# A nanobody against a DUF596 domain-containing protein

The target is a DUF596 domain-containing protein from Enterobacterales.

Target sequence: MLTNEEYKEITGAAELQALDSLWAYSIPDNRSPENFSFSERKEVFFYLLEKLLQEGRIRLAKNGVFLEGKLKEQVEMLRSRFPKNEIEMNDGAWFFYDRCPGGAVWFLPGRPPEWT

Starting nanobody, numbered sequentially along the chain: QVQLVESGGGLVQAGGSLRLSCAASGFTFGIVFMAWYRQAPGKEREWVAAIYVATGDTRYADSVKGRFTISRDNAKNTVYLQMNSLKPEDTAVYYCNVYRIDEDNRVYQYWGQGTQVTVSA

Folding the sequences together gives this model.
């Protein structure tokens, strides 16, 4: 999916940002936009999200409350509600809608958790 | 019962080196990172370095980049801080920190008792 270096660059750029930024960076090679579908970008986004959750760098929360349940169930809820195309994604604005089940909370050393 | 015990502090001349150790016990799961902080007299405690447990990824405060190296021995559940090219402004009590999040998303921070590092001119 991604090289280790691509993963580190993308997640480093997205650190402390809301999930719309992670979505924006979910195009790791800028070769040809016509060869990178919404569906392929969605799979990159979920790859990044799942690894960040697994590593403990983020948790998902909504309205100041962490999502409950196992992390894999939270990811599946997000997948099931995810926009079907770029129009519904609305340039990433979807991540701030009520339909989005959760946004990122970042856990970094030397500072309190960052709620986005 | 969680316990963190620091060691390796002492007095050293500027330009010298020290290696701090932190032995961690009583942890079951959910550790996100282990870190070192320091506090000089009259100043607020500041973060120095951290290591993410899952990936081994390391992070450093700008003031110590290139001089300090954090590492971890999984077999002994011990984290180390190698401090090279020490400066008088590195003088502080150094604290080990474990940052843990449980299955209910509760954040826990655990602290050692601290070890004194004094760097003379």

All structures and outcomes here come from computational predictions of the binding interface, not from measurements.

## CDR2 and the neighbouring loops

Q: If you try V32S with Y52N in the binder, what outcome for binding would you anticipate?

A: A large predicted decline from the reference, the best design so far, which is still the starting nanobody. In the reference, binder Val32 in CDR1 rests on target Gly56. Binder Tyr52 in CDR2 lies against target Arg57 and Pro109 and hydrogen bonds to the backbone of target Phe107. The variant puts small polar side chains at both sites and cannot be placed reliably on the target. This trial alone cannot apportion the blame.

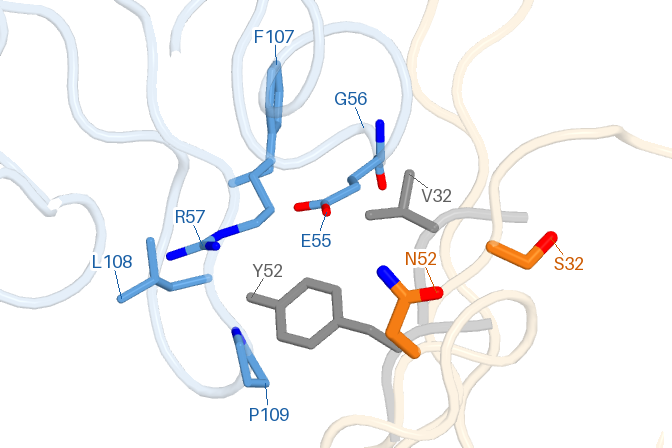
V32S and Y52N, laid onto the reference pose near target Gly56, Arg57 and Pro109, with old side chains gray, new ones orange and target residues blue. These views use one predicted model apiece and draw its polar contacts as dashes; some don't hold up in repeat predictions, and the text doesn't count them.

Q: Is Y52N alone a stronger or a weaker candidate for binding?

A: Much weaker, the prediction suggests. Even with binder Val32 intact, no dependable pose emerges. Asparagine can form hydrogen bonds, but it probably lacks the reach and broad nonpolar face needed to cover target Arg57 and Pro109.

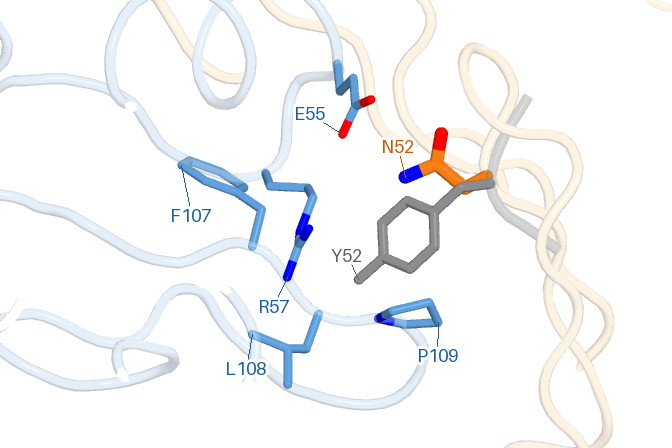
Y52N beside target Arg57, Phe107 and Pro109.

Q: Should Y52K with Y99F count as a downgrade from the reference?

A: Yes, a large predicted downgrade, again without a convincing pose. Binder Tyr99 in CDR3 touches target Phe107 in the reference, and phenylalanine keeps its ring. The likelier culprit is binder Lys52, which replaces a flat ring with a flexible, positive chain near target Arg57, though neither change is tested separately.

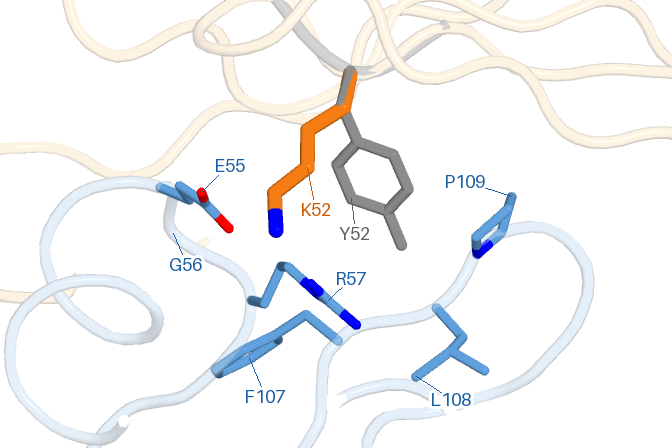
Y52K, laid onto the reference pose near target Arg57, Phe107 and Pro109.

Q: What would you expect for binding from R59H with V107M?

A: A steep predicted decline. Binder Arg59 in CDR2 forms a salt bridge with target Glu15, despite lying near the like-charged target Arg57. The shorter, mostly neutral histidine makes no lasting contact. Binder Met107 keeps valine's contact with target Phe107 and adds target Phe66, so the lost salt bridge is the more plausible cause.

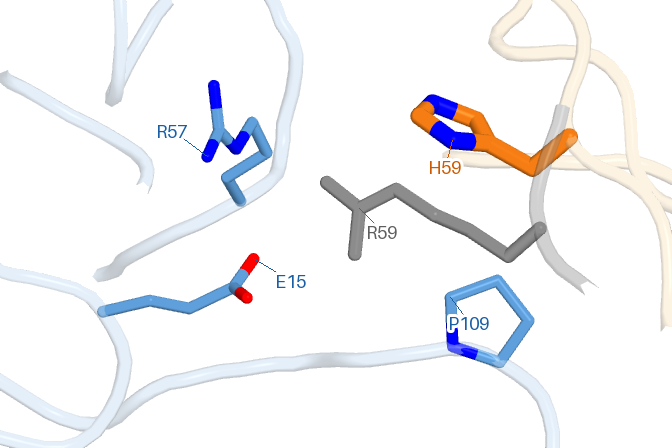
R59H near target Glu15, Arg57 and Pro109.

Q: Does V32S with F33W make a stronger or a weaker candidate?

A: A far weaker one, as modelled, with no trustworthy placement on the target. In the reference, binder Phe33 in CDR1 sits against target Leu108 and Pro109, a nonpolar surface suited to its ring. Tryptophan may be too bulky there, or binder Ser32 may poorly replace valine against target Gly56. The starting design remains the reference.

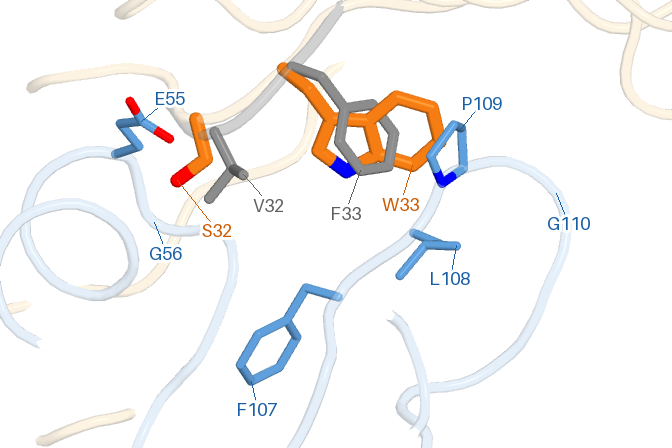
V32S and F33W, laid onto the reference pose near target Gly56, Leu108 and Pro109.

## Along CDR3

Q: Is Y99L with N105S a downgrade from the reference?

A: No, a predicted upgrade, and both changes are carried forward. Binder Leu99 gives up tyrosine's contact with target Phe107. Binder Asn105 hydrogen bonds to target Arg59 and the backbone of target Leu67, and touches target Phe66, whereas Ser105 nestles against that arginine and phenylalanine. The smaller serine may fit more easily, but the contacts do not explain the gain.

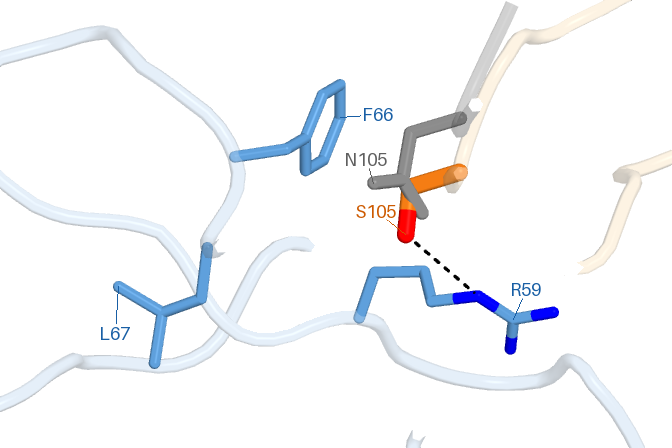
N105S beside target Arg59, Phe66 and Leu67.

Q: If you try D104Y, what do you anticipate for binding?

A: A predicted improvement, and this variant becomes the reference. Binder Asp104 has no consistent contact with the target, while tyrosine reaches target Gly69 and Lys70. An aromatic ring can lie over a glycine backbone and the hydrocarbon part of a lysine, which may account for the benefit of this single change.

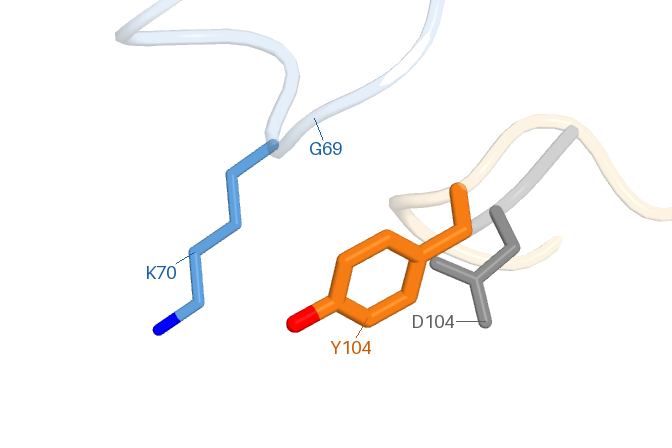
D104Y beside target Gly69 and Lys70.

Q: Would F33A with S105Q be a stronger or a weaker candidate?

A: Much weaker, by prediction. Binder Ala33 no longer reaches target Leu108 and Pro109. In the current reference, binder Ser105 hydrogen bonds to target Arg59 and contacts target Phe66. Glutamine bonds to that arginine through its backbone and touches target Leu71 instead.

Binder Val32 picks up target Glu55, but binder Tyr52 and Ile101 lose their links to target Phe107, and binder Asp102 loses a backbone hydrogen bond to target Arg59. Removing the ring may loosen the whole patch, although the longer glutamine could contribute.

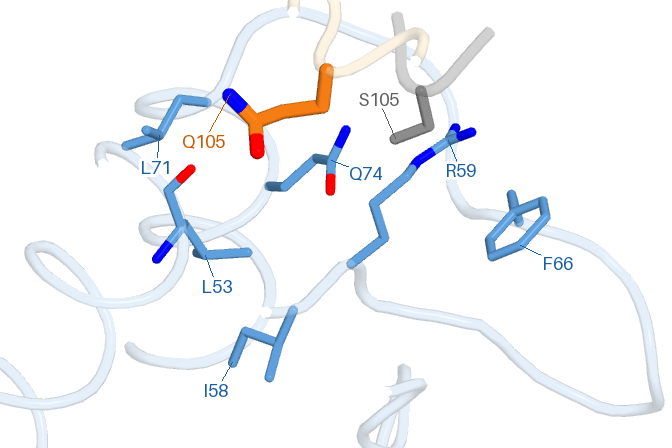
S105Q among target Arg59, Phe66 and Leu71.

## CDR2 and the target's Glu55 to Arg59 stretch

Q: Should A54I with T55S be considered a downgrade?

A: No, a computed upgrade, and both changes join the reference. Binder positions 54 and 55 touch target Glu55, in a helix, both before and after. Isoleucine may cover more of the glutamate's hydrocarbon stem, while serine keeps a hydroxyl with less bulk. With the partner unchanged, the contacts do not settle which change helps.

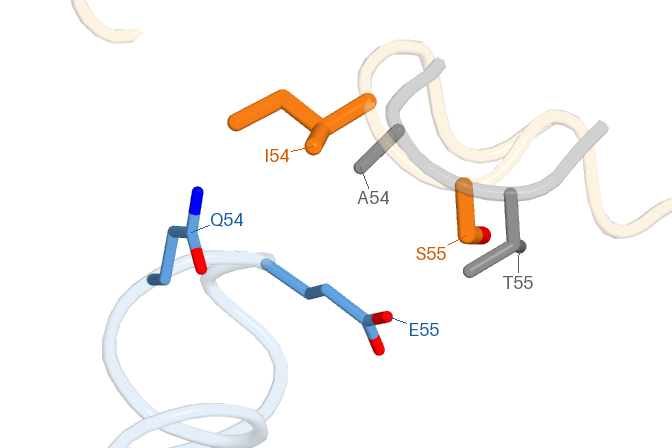
A54I and T55S beside target Gln54 and Glu55.

Q: How would you expect Y52L with I101Y to affect binding?

A: A large predicted decline. Binder Leu52 keeps target Arg57 but loses target Pro109 and the hydrogen bond to target Phe107. Binder Ile101 lies on target Arg59 and Phe107, whereas Tyr101 keeps the arginine, leaves the phenylalanine, and touches target Gly56, bonding to its backbone.

The pose shifts, and binder Asp102 and Ser105 lose their hydrogen bonds to target Arg59. Binder Arg59 also loses a contact it has by now made with target Pro109. The new bond apparently cannot repay these losses.

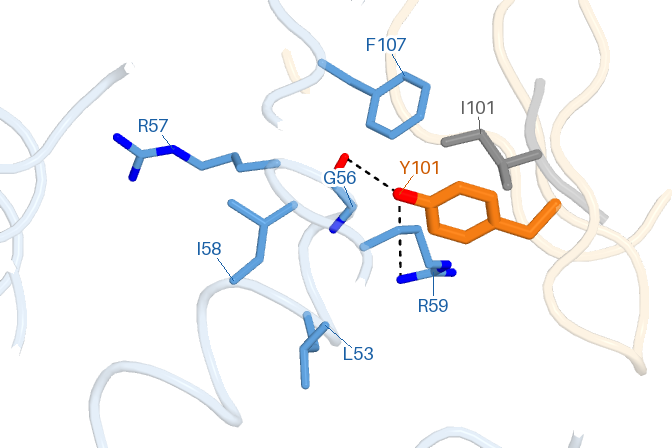
I101Y among target Gly56, Arg59 and Phe107.

Q: Is A50V with Y52H a stronger or a weaker candidate?

A: Far weaker in the prediction, which finds no reliable pose. Binder Ala50 and Tyr52 both meet target Pro109 in the reference. Valine may crowd the proline, and histidine, though aromatic, is smaller and more polar than tyrosine. Either could upset the fit.

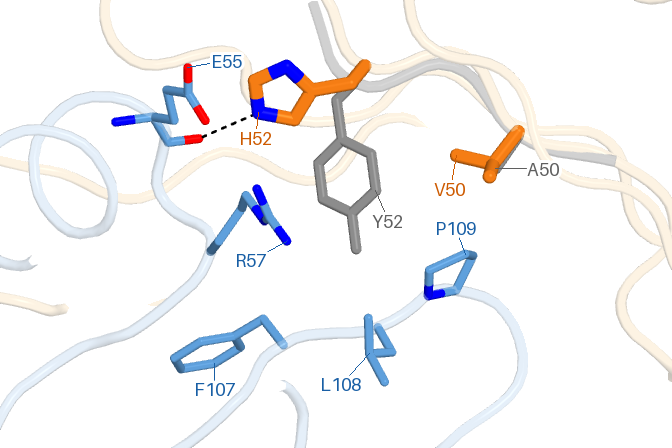
A50V and Y52H near target Arg57, Phe107 and Pro109.

## CDR1 and CDR3

Q: Does F33D with S105G amount to a downgrade from the reference?

A: Yes, a large computed one. Binder Asp33 loses contact with target Leu108 and Pro109, a surface ill suited to a charge. Binder Gly105 bonds to target Arg59 through its backbone but leaves target Phe66.

The binder shifts, its Ile54, Ser55 and Asp57 making new interactions with target Gln54, Glu55 and Lys8, respectively. Meanwhile binder Val32 leaves target Gly56, binder Tyr37 no longer rests on target Gly110, and binder Tyr52 loses its hydrogen bond. The new contacts seem a poor exchange.

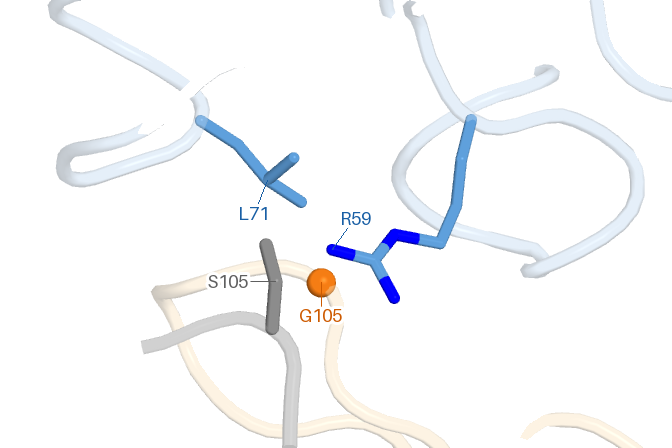
S105G near target Arg59 and Leu71, with the reference binder laid onto the variant's pose.

Q: If you try F33Y with E103T, what happens to binding?

A: It is predicted to decline sharply. Binder Tyr33 still lies on target Leu108 and Pro109, and binder position 103 only grazes target Gly69 with either side chain. Yet binder Arg59 leaves target Pro109, and binder Asp102 and Ser105 lose their hydrogen bonds to target Arg59. The added hydroxyl might nudge the binder, or threonine might reshape CDR3. The local contacts do not say which.

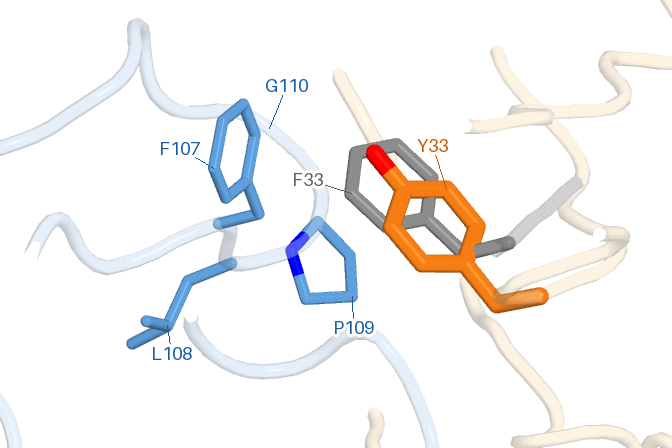
F33Y beside target Leu108, Pro109 and Gly110.

## In and around CDR2

Q: Would D57G with R59Q be a stronger or a weaker candidate?

A: Much weaker, as modelled. Binder position 57 has no stable contact either way, though glycine could make the loop floppier. Binder Gln59 keeps target Pro109 but loses the salt bridge to target Glu15, and binder Asp102 loses its bond to target Arg59. As with R59H, the bridge seems worth more than any relief from repulsion by target Arg57.

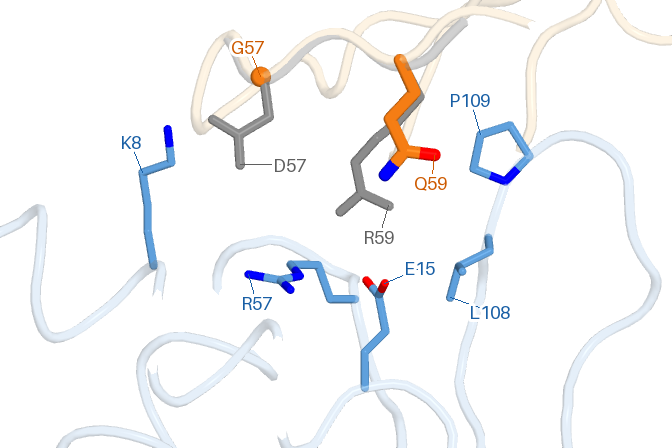
D57G and R59Q near target Lys8, Glu15, Arg57 and Pro109.

Q: Should V32H with I54L be considered a downgrade?

A: Yes, a large predicted downgrade. Binder His32 adds target Glu55 to valine's contact with target Gly56, and binder Leu54 touches target Gln54 as well as Glu55. Binder Ile101 gains a backbone hydrogen bond to target Arg59, while binder Arg59 loses target Pro109. These contacts offer little explanation for the drop, and show that touching more residues need not mean a better fit.

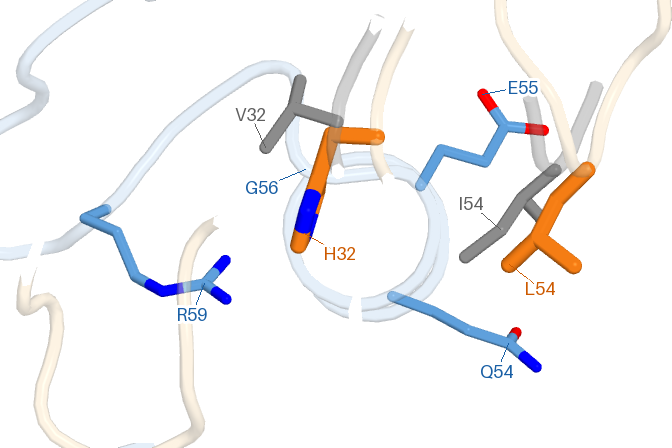
V32H and I54L beside target Gln54, Glu55 and Gly56.

Q: What outcome for binding would you anticipate from Y52F?

A: Essentially no predicted change, and the reference keeps its tyrosine. Binder Phe52 still lies against target Arg57 and Pro109. The hydrogen bond to target Phe107 disappears, as does the contact between binder Arg59 and target Pro109, at little apparent cost. Set against Y52N, this suggests that the ring matters more than the hydroxyl.

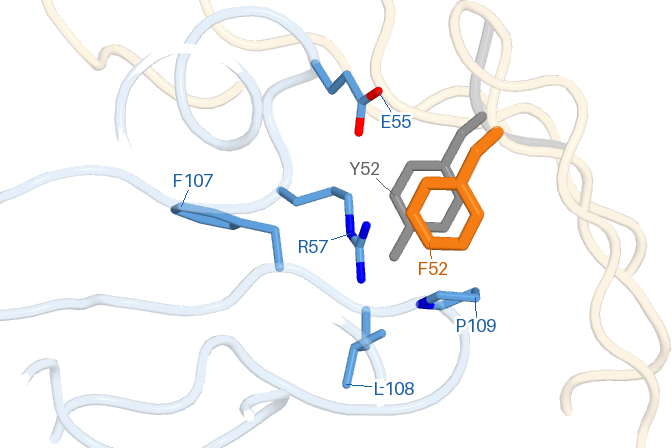
Y52F beside target Arg57, Phe107 and Pro109.

## What this target wants from a binder

The best design carries A54I, T55S, Y99L, D104Y and N105S. It is predicted to be far better than the start, with a confidently modelled interface.

Final sequence: QVQLVESGGGLVQAGGSLRLSCAASGFTFGIVFMAWYRQAPGKEREWVAAIYVISGDTRYADSVKGRFTISRDNAKNTVYLQMNSLKPEDTAVYYCNVLRIDEYSRVYQYWGQGTQVTVSA

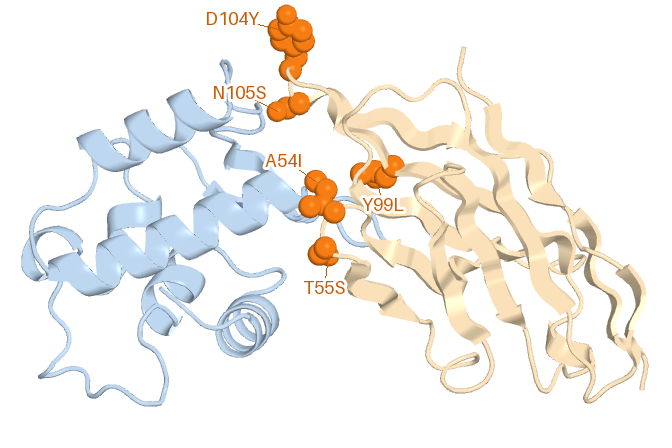
The whole final complex, with the target pale blue, the binder pale orange and side chains that differ from the start as orange spheres.

The predictions favor a mostly aromatic cradle for the target's Leu108, Pro109 and Gly110, built from binder Phe33, Ala50 and Tyr52 with the untested framework residues Tyr37 and Trp47. Binder position 52 accepts tyrosine or phenylalanine, while every variant with asparagine, lysine, leucine or histidine there fares far worse. Keeping binder Phe33, Val32 and the Arg59 that pairs with target Glu15 is also favored, although each is only replaced alongside another change.

In CDR3, the predictions favor nonpolar binder Ile101 and Val107 against target Phe107, with binder Ser105 and the backbone of binder Asp102 bonding to target Arg59. Leucine at 99 and serine at 105 help as a pair, as do isoleucine at 54 and serine at 55 beside target Glu55. Binder Tyr104 helps on its own, though its contacts with target Gly69 and Lys70 are not among the steady ones in the final model.

The changes to avoid, on these predictions, are those that remove or enlarge the rings around target Pro109, give up the salt bridge to target Glu15, or trade these central interactions for new contacts elsewhere.